The target was a bacterial DUF1698 domain-containing protein.

Target sequence: MSVEREIQELAPWFHNIHLPGGQQTAPDHFIGDFPDFKWQKIQKSIPEDLTGWKVLDIGCNAGFYSVELAKRGAEVVGIDLDDHCLKQAEWVADQFGLNDKITYRKMQVYDLANTEEKFDMVWFVGVFYHLRYPMLALDIISQKVKKHSYFKRFLCLVWRRWIYLMT

Starting minibinder sequence: LLFSEDSELIILILFENGKATVLIINDDDEEVNMDVTYSDGKLTIKVKDDDGNVTETYELSEEDVADNEYLSNFYKIILVVLRALQ

Predicted complex (target, then binder):
């Protein structure tokens, strides 16, 4: 089966992934090259080499950010509740040959409270404004970031509904 | 701070040696870069220009931001993150 046919069978796509063969998963996305245009705004502030880093991608969707971070050498754990998104994300990781770098799990952010794993970076993009208990989620994810004084730590938040939290 | 009620904000927090570097990017690609520390119930916020020079300094308690919904929410988010990462 061609890559183009597999893209169609995994539709609908919210992330437009630029695959190694030059295909795009959602080239006609109504808001443009999403989420690459957001990545372009922030990627220069992320270390170019993440070798030896563990990264948590919360609300990973089809895995755009997981792939970009793994390309920089990170070991990535991506979590989402949507089985369809996780199927897309696993397929995408396979297309890039990143299966050894990226693990996907079906989890919500609150399930992290029952885990002991800690990360050098937490990626929390596009999720906060969908949560019933956003400050609880923030407390939980902040505790998943390593607290070591000798190394840089990252917490990446994307805050869409923050402006409207009180309404 | 450069907030709009209709804007999506991207907030990147880099925590290093008890200091948070916070980058905020809105929908118009306007950026605010700041160093944030927390001590004695107050956030100290040092806003930086593109060259890394401090251009503004704020020292804020929860009471200082209580009347502004956006600043109060920002304060709470940053405080939770900084306390958890200490």

Every structure and binding effect described here was computed, not measured.

Predicted affinity with proline in place of the binder's Glu5 and leucine in place of Gln86 turned out higher. Pro5 grazed target Arg161 and Trp162, where glutamate had no lasting partner, while Leu86 gave up a faint touch on target Lys147. Some packing elsewhere was also lost, so the contacts did not explain the gain. Both mutations entered the baseline, the design on which subsequent variants were built.

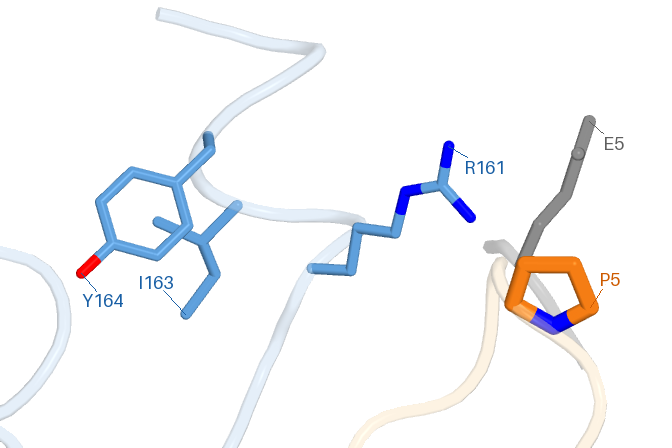
Proline in place of Glu5 near target Arg161, Ile163 and Tyr164, with the old side chain gray, the new one orange and target residues blue. These views use one predicted model apiece and draw its polar contacts as dashes; the text follows the consensus of the predictions, so the two can differ.

With valine in place of the binder's Leu85, predicted binding stayed put. Both side chains rested against target Val145, suggesting that the smaller hydrophobic residue sufficed. Binder Glu8 lost its salt bridge to target Arg160 at no evident cost. The baseline was unchanged.

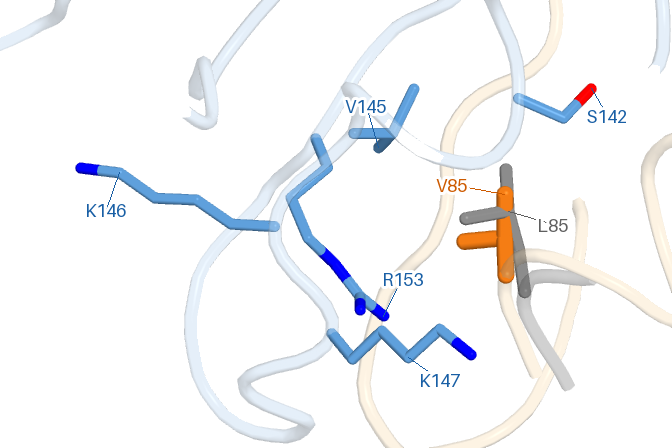
Valine in place of Leu85, beside target Ser142, Val145 and Lys147.

The next variant was built from the baseline with glutamine in place of Pro5, histidine in place of Asn17, glutamine in place of Asp29 and leucine in place of Ile77. It was predicted to bind far more weakly and was dropped. Binder Asp29 had paired with target Lys41, and Ile77 had nestled among target Phe128, Leu138 and Trp159. Disturbing either site might have mattered, but the variant could not be placed reliably on the target, leaving the cause open.

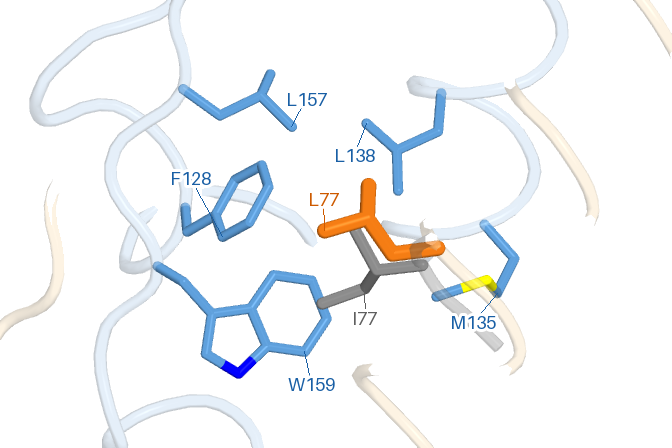
Leucine in place of Ile77, among target Phe128, Met135, Leu138 and Trp159.

Phenylalanine in place of the binder's Tyr70 counted as neutral for predicted binding and was not kept. Without its hydroxyl, the ring lay against target Trp159 instead of Arg161, and binder Ile77 picked up target Met135. One set of contacts apparently served as well as the other.

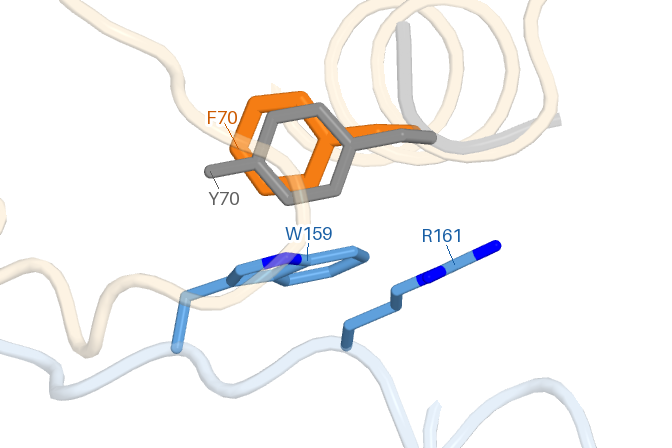
Phenylalanine in place of Tyr70, with target Trp159 and Arg161.

With lysine swapped in for Glu8, the binder ended up far weaker in the prediction, and the baseline stood. Glutamate had formed salt bridges with target Lys38 and Arg160 while leaning on Val158. Lysine still touched Arg160, but lost both bridges and brought its positive charge close to Lys38. Turning attraction into repulsion probably accounted for the large loss.

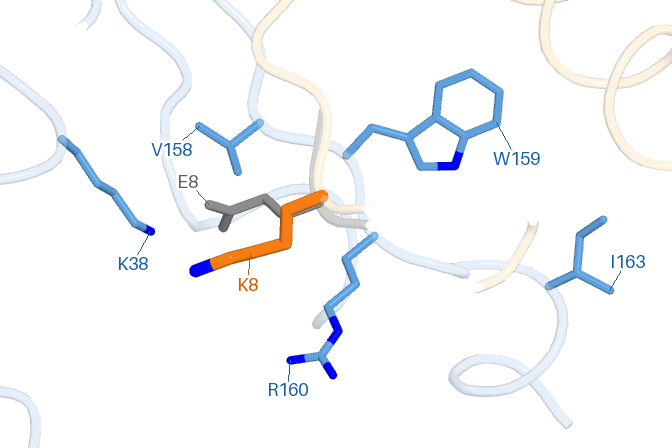
Lysine in place of Glu8, near target Lys38, Val158 and Arg160.

Assessed against the target, a variant with proline in place of the binder's Leu9 and arginine in place of Tyr70 was predicted to bind less strongly, and was set aside. Pro9 kept the backbone hydrogen bond to target Trp159 but lost leucine's packing against it. Arg70 left target Arg161, perhaps repelled by its charge, and only brushed Met166. Either mutation could have been responsible.

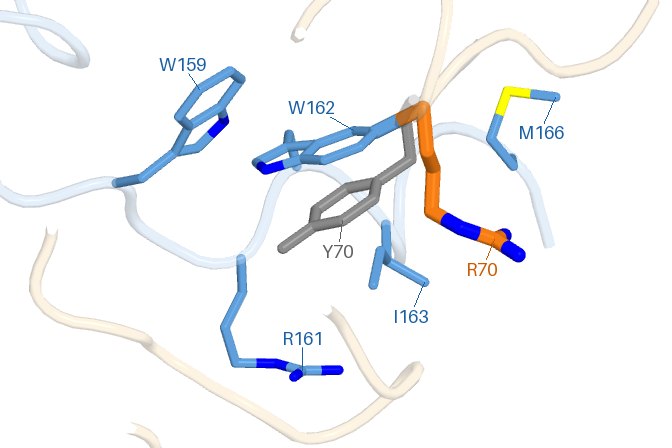
Arginine in place of Tyr70, with target Trp159, Arg161 and Met166.

Computed affinity with asparagine in place of the binder's Leu23 turned out essentially unchanged. A glancing contact with target Ser45 became a hydrogen bond. Such bonds often gain little, because both partners must give up bonds to water. The baseline kept leucine.

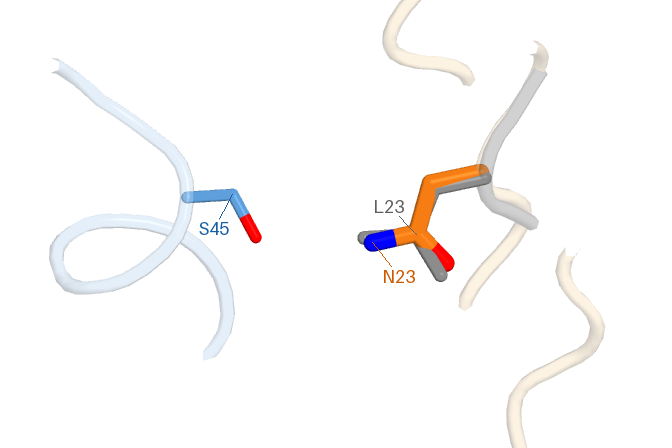
Asparagine in place of Leu23, beside target Ser45.

With threonine in place of the binder's Ile10, modelled binding held steady. Isoleucine had lain against target Lys41 and Ile42, whereas threonine met Ile42 and Val158. Its similar branched shape may have preserved enough packing, and the baseline stayed as it was.

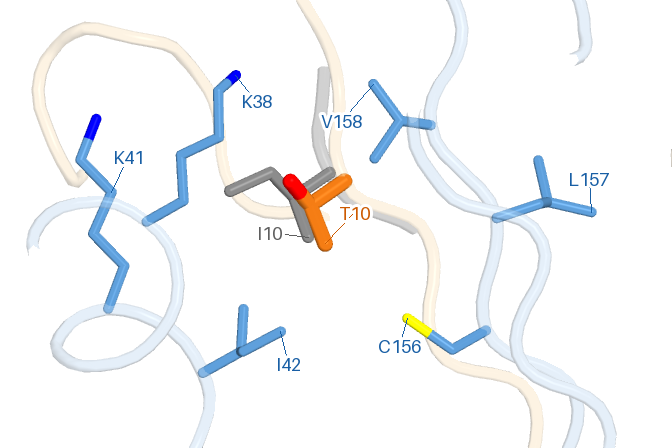
Threonine in place of Ile10, among target Lys41, Ile42 and Val158.

Another variant was built from the baseline with phenylalanine in place of both Leu9 and Ile10, aspartate in place of Glu31 and glutamine in place of Tyr70. It was the weaker predicted binder and was discarded. Phe10 reached widely, to target Lys38, Ile42, Val125, Cys156 and Val158, and Gln70 traded target Arg161 for Trp162. However, position 9 stopped packing against target Trp159, and binder Asp29 lost its salt bridge to target Lys41. These losses may have outweighed the new contacts, though no mutation could be singled out.

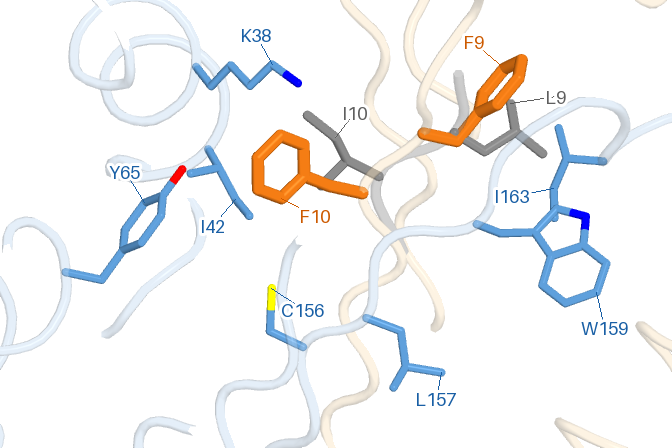
Phenylalanine in place of both Ile10 and Leu9, with target Lys38, Ile42, Cys156 and Trp159.

Glycine in place of the binder's Ile10, proline in place of Ile11, isoleucine in place of Leu12 and methionine in place of Phe15 made a heavy loser for predicted binding, and none was kept. No trustworthy bound arrangement emerged. In the baseline, this strand had paired with a target strand, Ile11 bonding to the backbone of target Leu157 and Phe15 to that of Arg153. Glycine is very flexible and proline lacks an amide hydrogen, so together they plausibly undid the pairing.

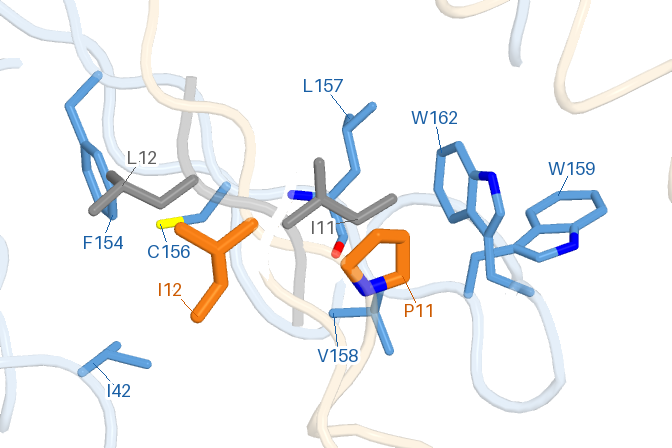
Isoleucine in place of Leu12 and proline in place of Ile11, near target Ile42, Phe154, Cys156 and Leu157.

Given tyrosine in place of Ile11, leucine in place of Phe15, phenylalanine in place of Tyr70 and glutamine in place of Lys76, the binder ended up with weaker predicted binding. The backbone bonds survived, and Tyr11 added contact with target Trp159. But position 15 no longer packed against target Arg153, position 70 lost its partner, and binder Glu16 and Leu85 let go of target Lys152 and Val145, respectively. Several small losses may have added up, and the baseline was retained.

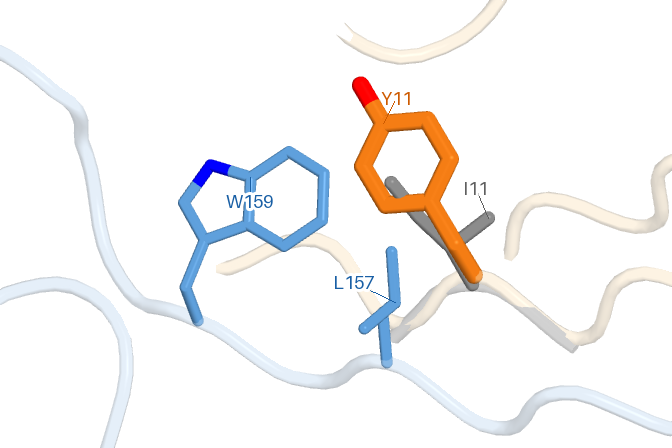
Tyrosine in place of Ile11, beside target Leu157 and Trp159.

When glutamate in place of the binder's Leu14 was assessed, the variant was predicted to bind more strongly than the baseline. Glutamate preserved leucine's contacts with target Lys152 and Phe154 and added a salt bridge to Lys152, while binder Leu12 gained target Ile42. The likely advantage was a complementary charge acquired without sacrificing packing. This variant became the baseline.

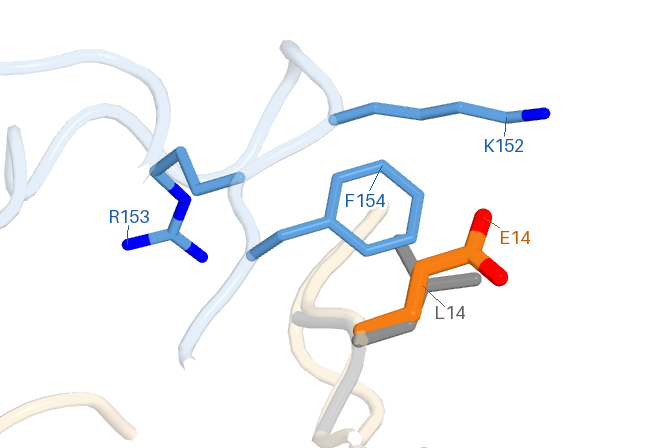
Glutamate in place of Leu14, with target Lys152, Arg153 and Phe154.

Predicted affinity with methionine in place of the binder's Leu12, glutamate in place of Phe15, tryptophan in place of Asp29 and valine in place of Asn73 turned out far lower. Met12 held on to the target helix but lost Phe154 and Cys156 on the target strand, and Glu15 lost the backbone bond to target Arg153. Trp29 made new contacts at the cost of the salt bridge to target Lys41, and Val73 left target Trp159. One end of the strand pairing seemed to have loosened, and the variant was dropped.

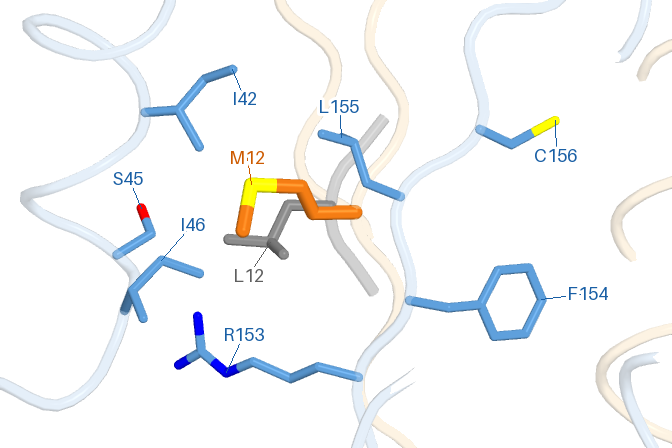
Methionine in place of Leu12, among target Ile42, Ser45, Ile46, Phe154 and Cys156.

With methionine in place of the binder's Phe3 and glutamine in place of Lys76, computed binding stayed about level. Position 3 had no lasting target contact and position 76 merely skimmed target Met135, both before and after, so there was probably little to alter. Neither mutation was carried forward.

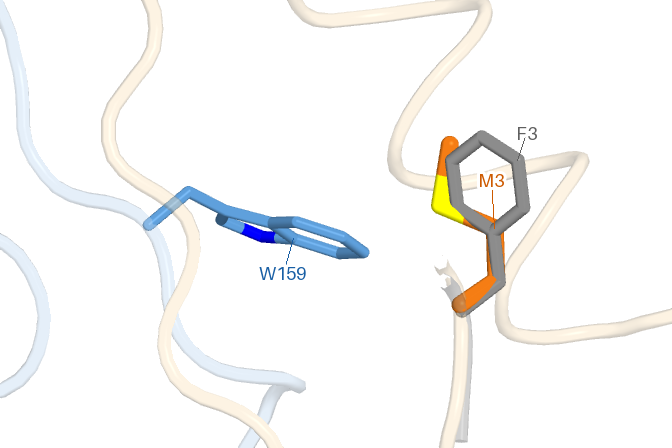
Methionine in place of Phe3, shown with target Trp159.

A variant was then built from the baseline with methionine in place of Ile10, leucine in place of Ile13, glutamate in place of Asn73 and valine in place of Leu85. It was the stronger predicted binder. Met10 added contact with target Lys38, Leu13 with Leu155 and Val85 with Ser142, while Glu73 stayed against target Trp159. Binder Ile77 also reached target Met135. Fuller packing may have helped, but the credit belonged to the group, and all four joined the baseline.

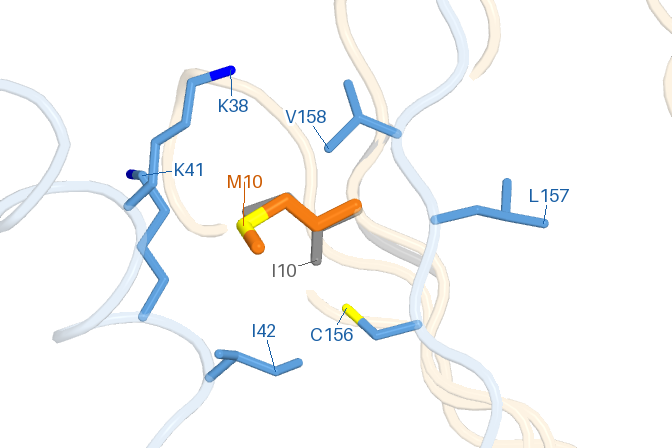
Methionine in place of Ile10, near target Lys38, Lys41 and Ile42.

Isoleucine in place of both Met10 and Leu13 of the binder, leucine in place of Ile24 and phenylalanine in place of Tyr70 proved neutral for predicted binding and were not adopted. The added packing against target Lys38 and Leu155 disappeared, Phe70 exchanged target Arg161 for Trp159, and position 24 remained off the interface. This suggested that Met10 and Leu13 were dispensable, unless the other mutations compensated.

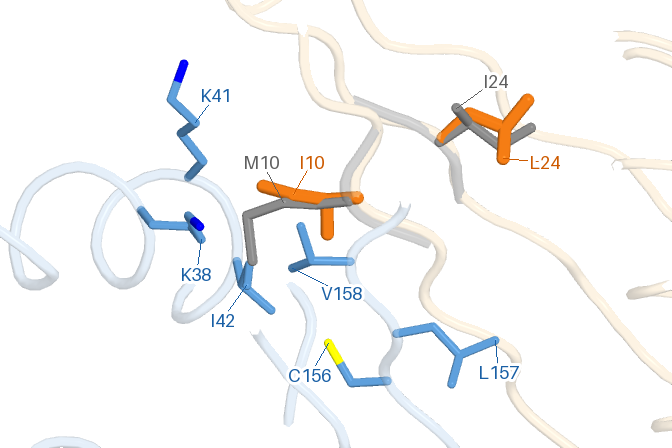
Isoleucine in place of Met10 and leucine in place of Ile24, with target Lys38, Lys41 and Ile42.

The best design overall therefore carried Pro5, Met10, Leu13, Glu14, Glu73, Val85 and Leu86. It was predicted to bind far better than the starting design, with a confidently modelled interface.

Final sequence: LLFSPDSELMILLEFENGKATVLIINDDDEEVNMDVTYSDGKLTIKVKDDDGNVTETYELSEEDVADNEYLSEFYKIILVVLRAVL

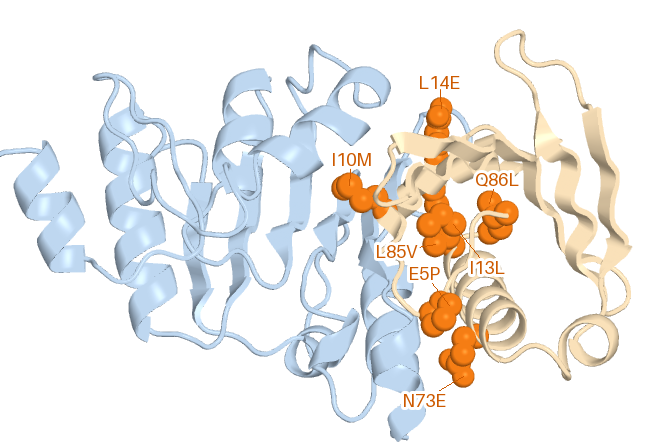
The final complex, with the target pale blue, the binder pale orange and side chains that differ from the start as orange spheres.

Taken together, the predictions favored a binder strand whose positions 9, 11, 13 and 15 bonded to the backbones of target Trp159, Leu157, Leu155 and Arg153. Hydrophobic side chains accompanied this pairing: binder Leu9 against target Trp159, Leu12 between the target's helix and strand, and Phe15 against target Arg153. On the binder's helix, Ile77, Val80, Val81 and Val85 covered a largely nonpolar patch including target Met135, Leu138 and Val145.

The predictions also favored acidic side chains opposite the target's lysines, most clearly Glu8 at Lys38 and Glu14 at Lys152, and less certainly Asp29 at Lys41. Binder position 10 tolerated isoleucine, threonine or methionine, position 70 tyrosine or phenylalanine, and position 85 leucine or valine. They disfavored a positive charge at position 8 and, judging only from combined mutations, glycine or proline in the pairing strand and any loss of packing at positions 9, 12 and 15.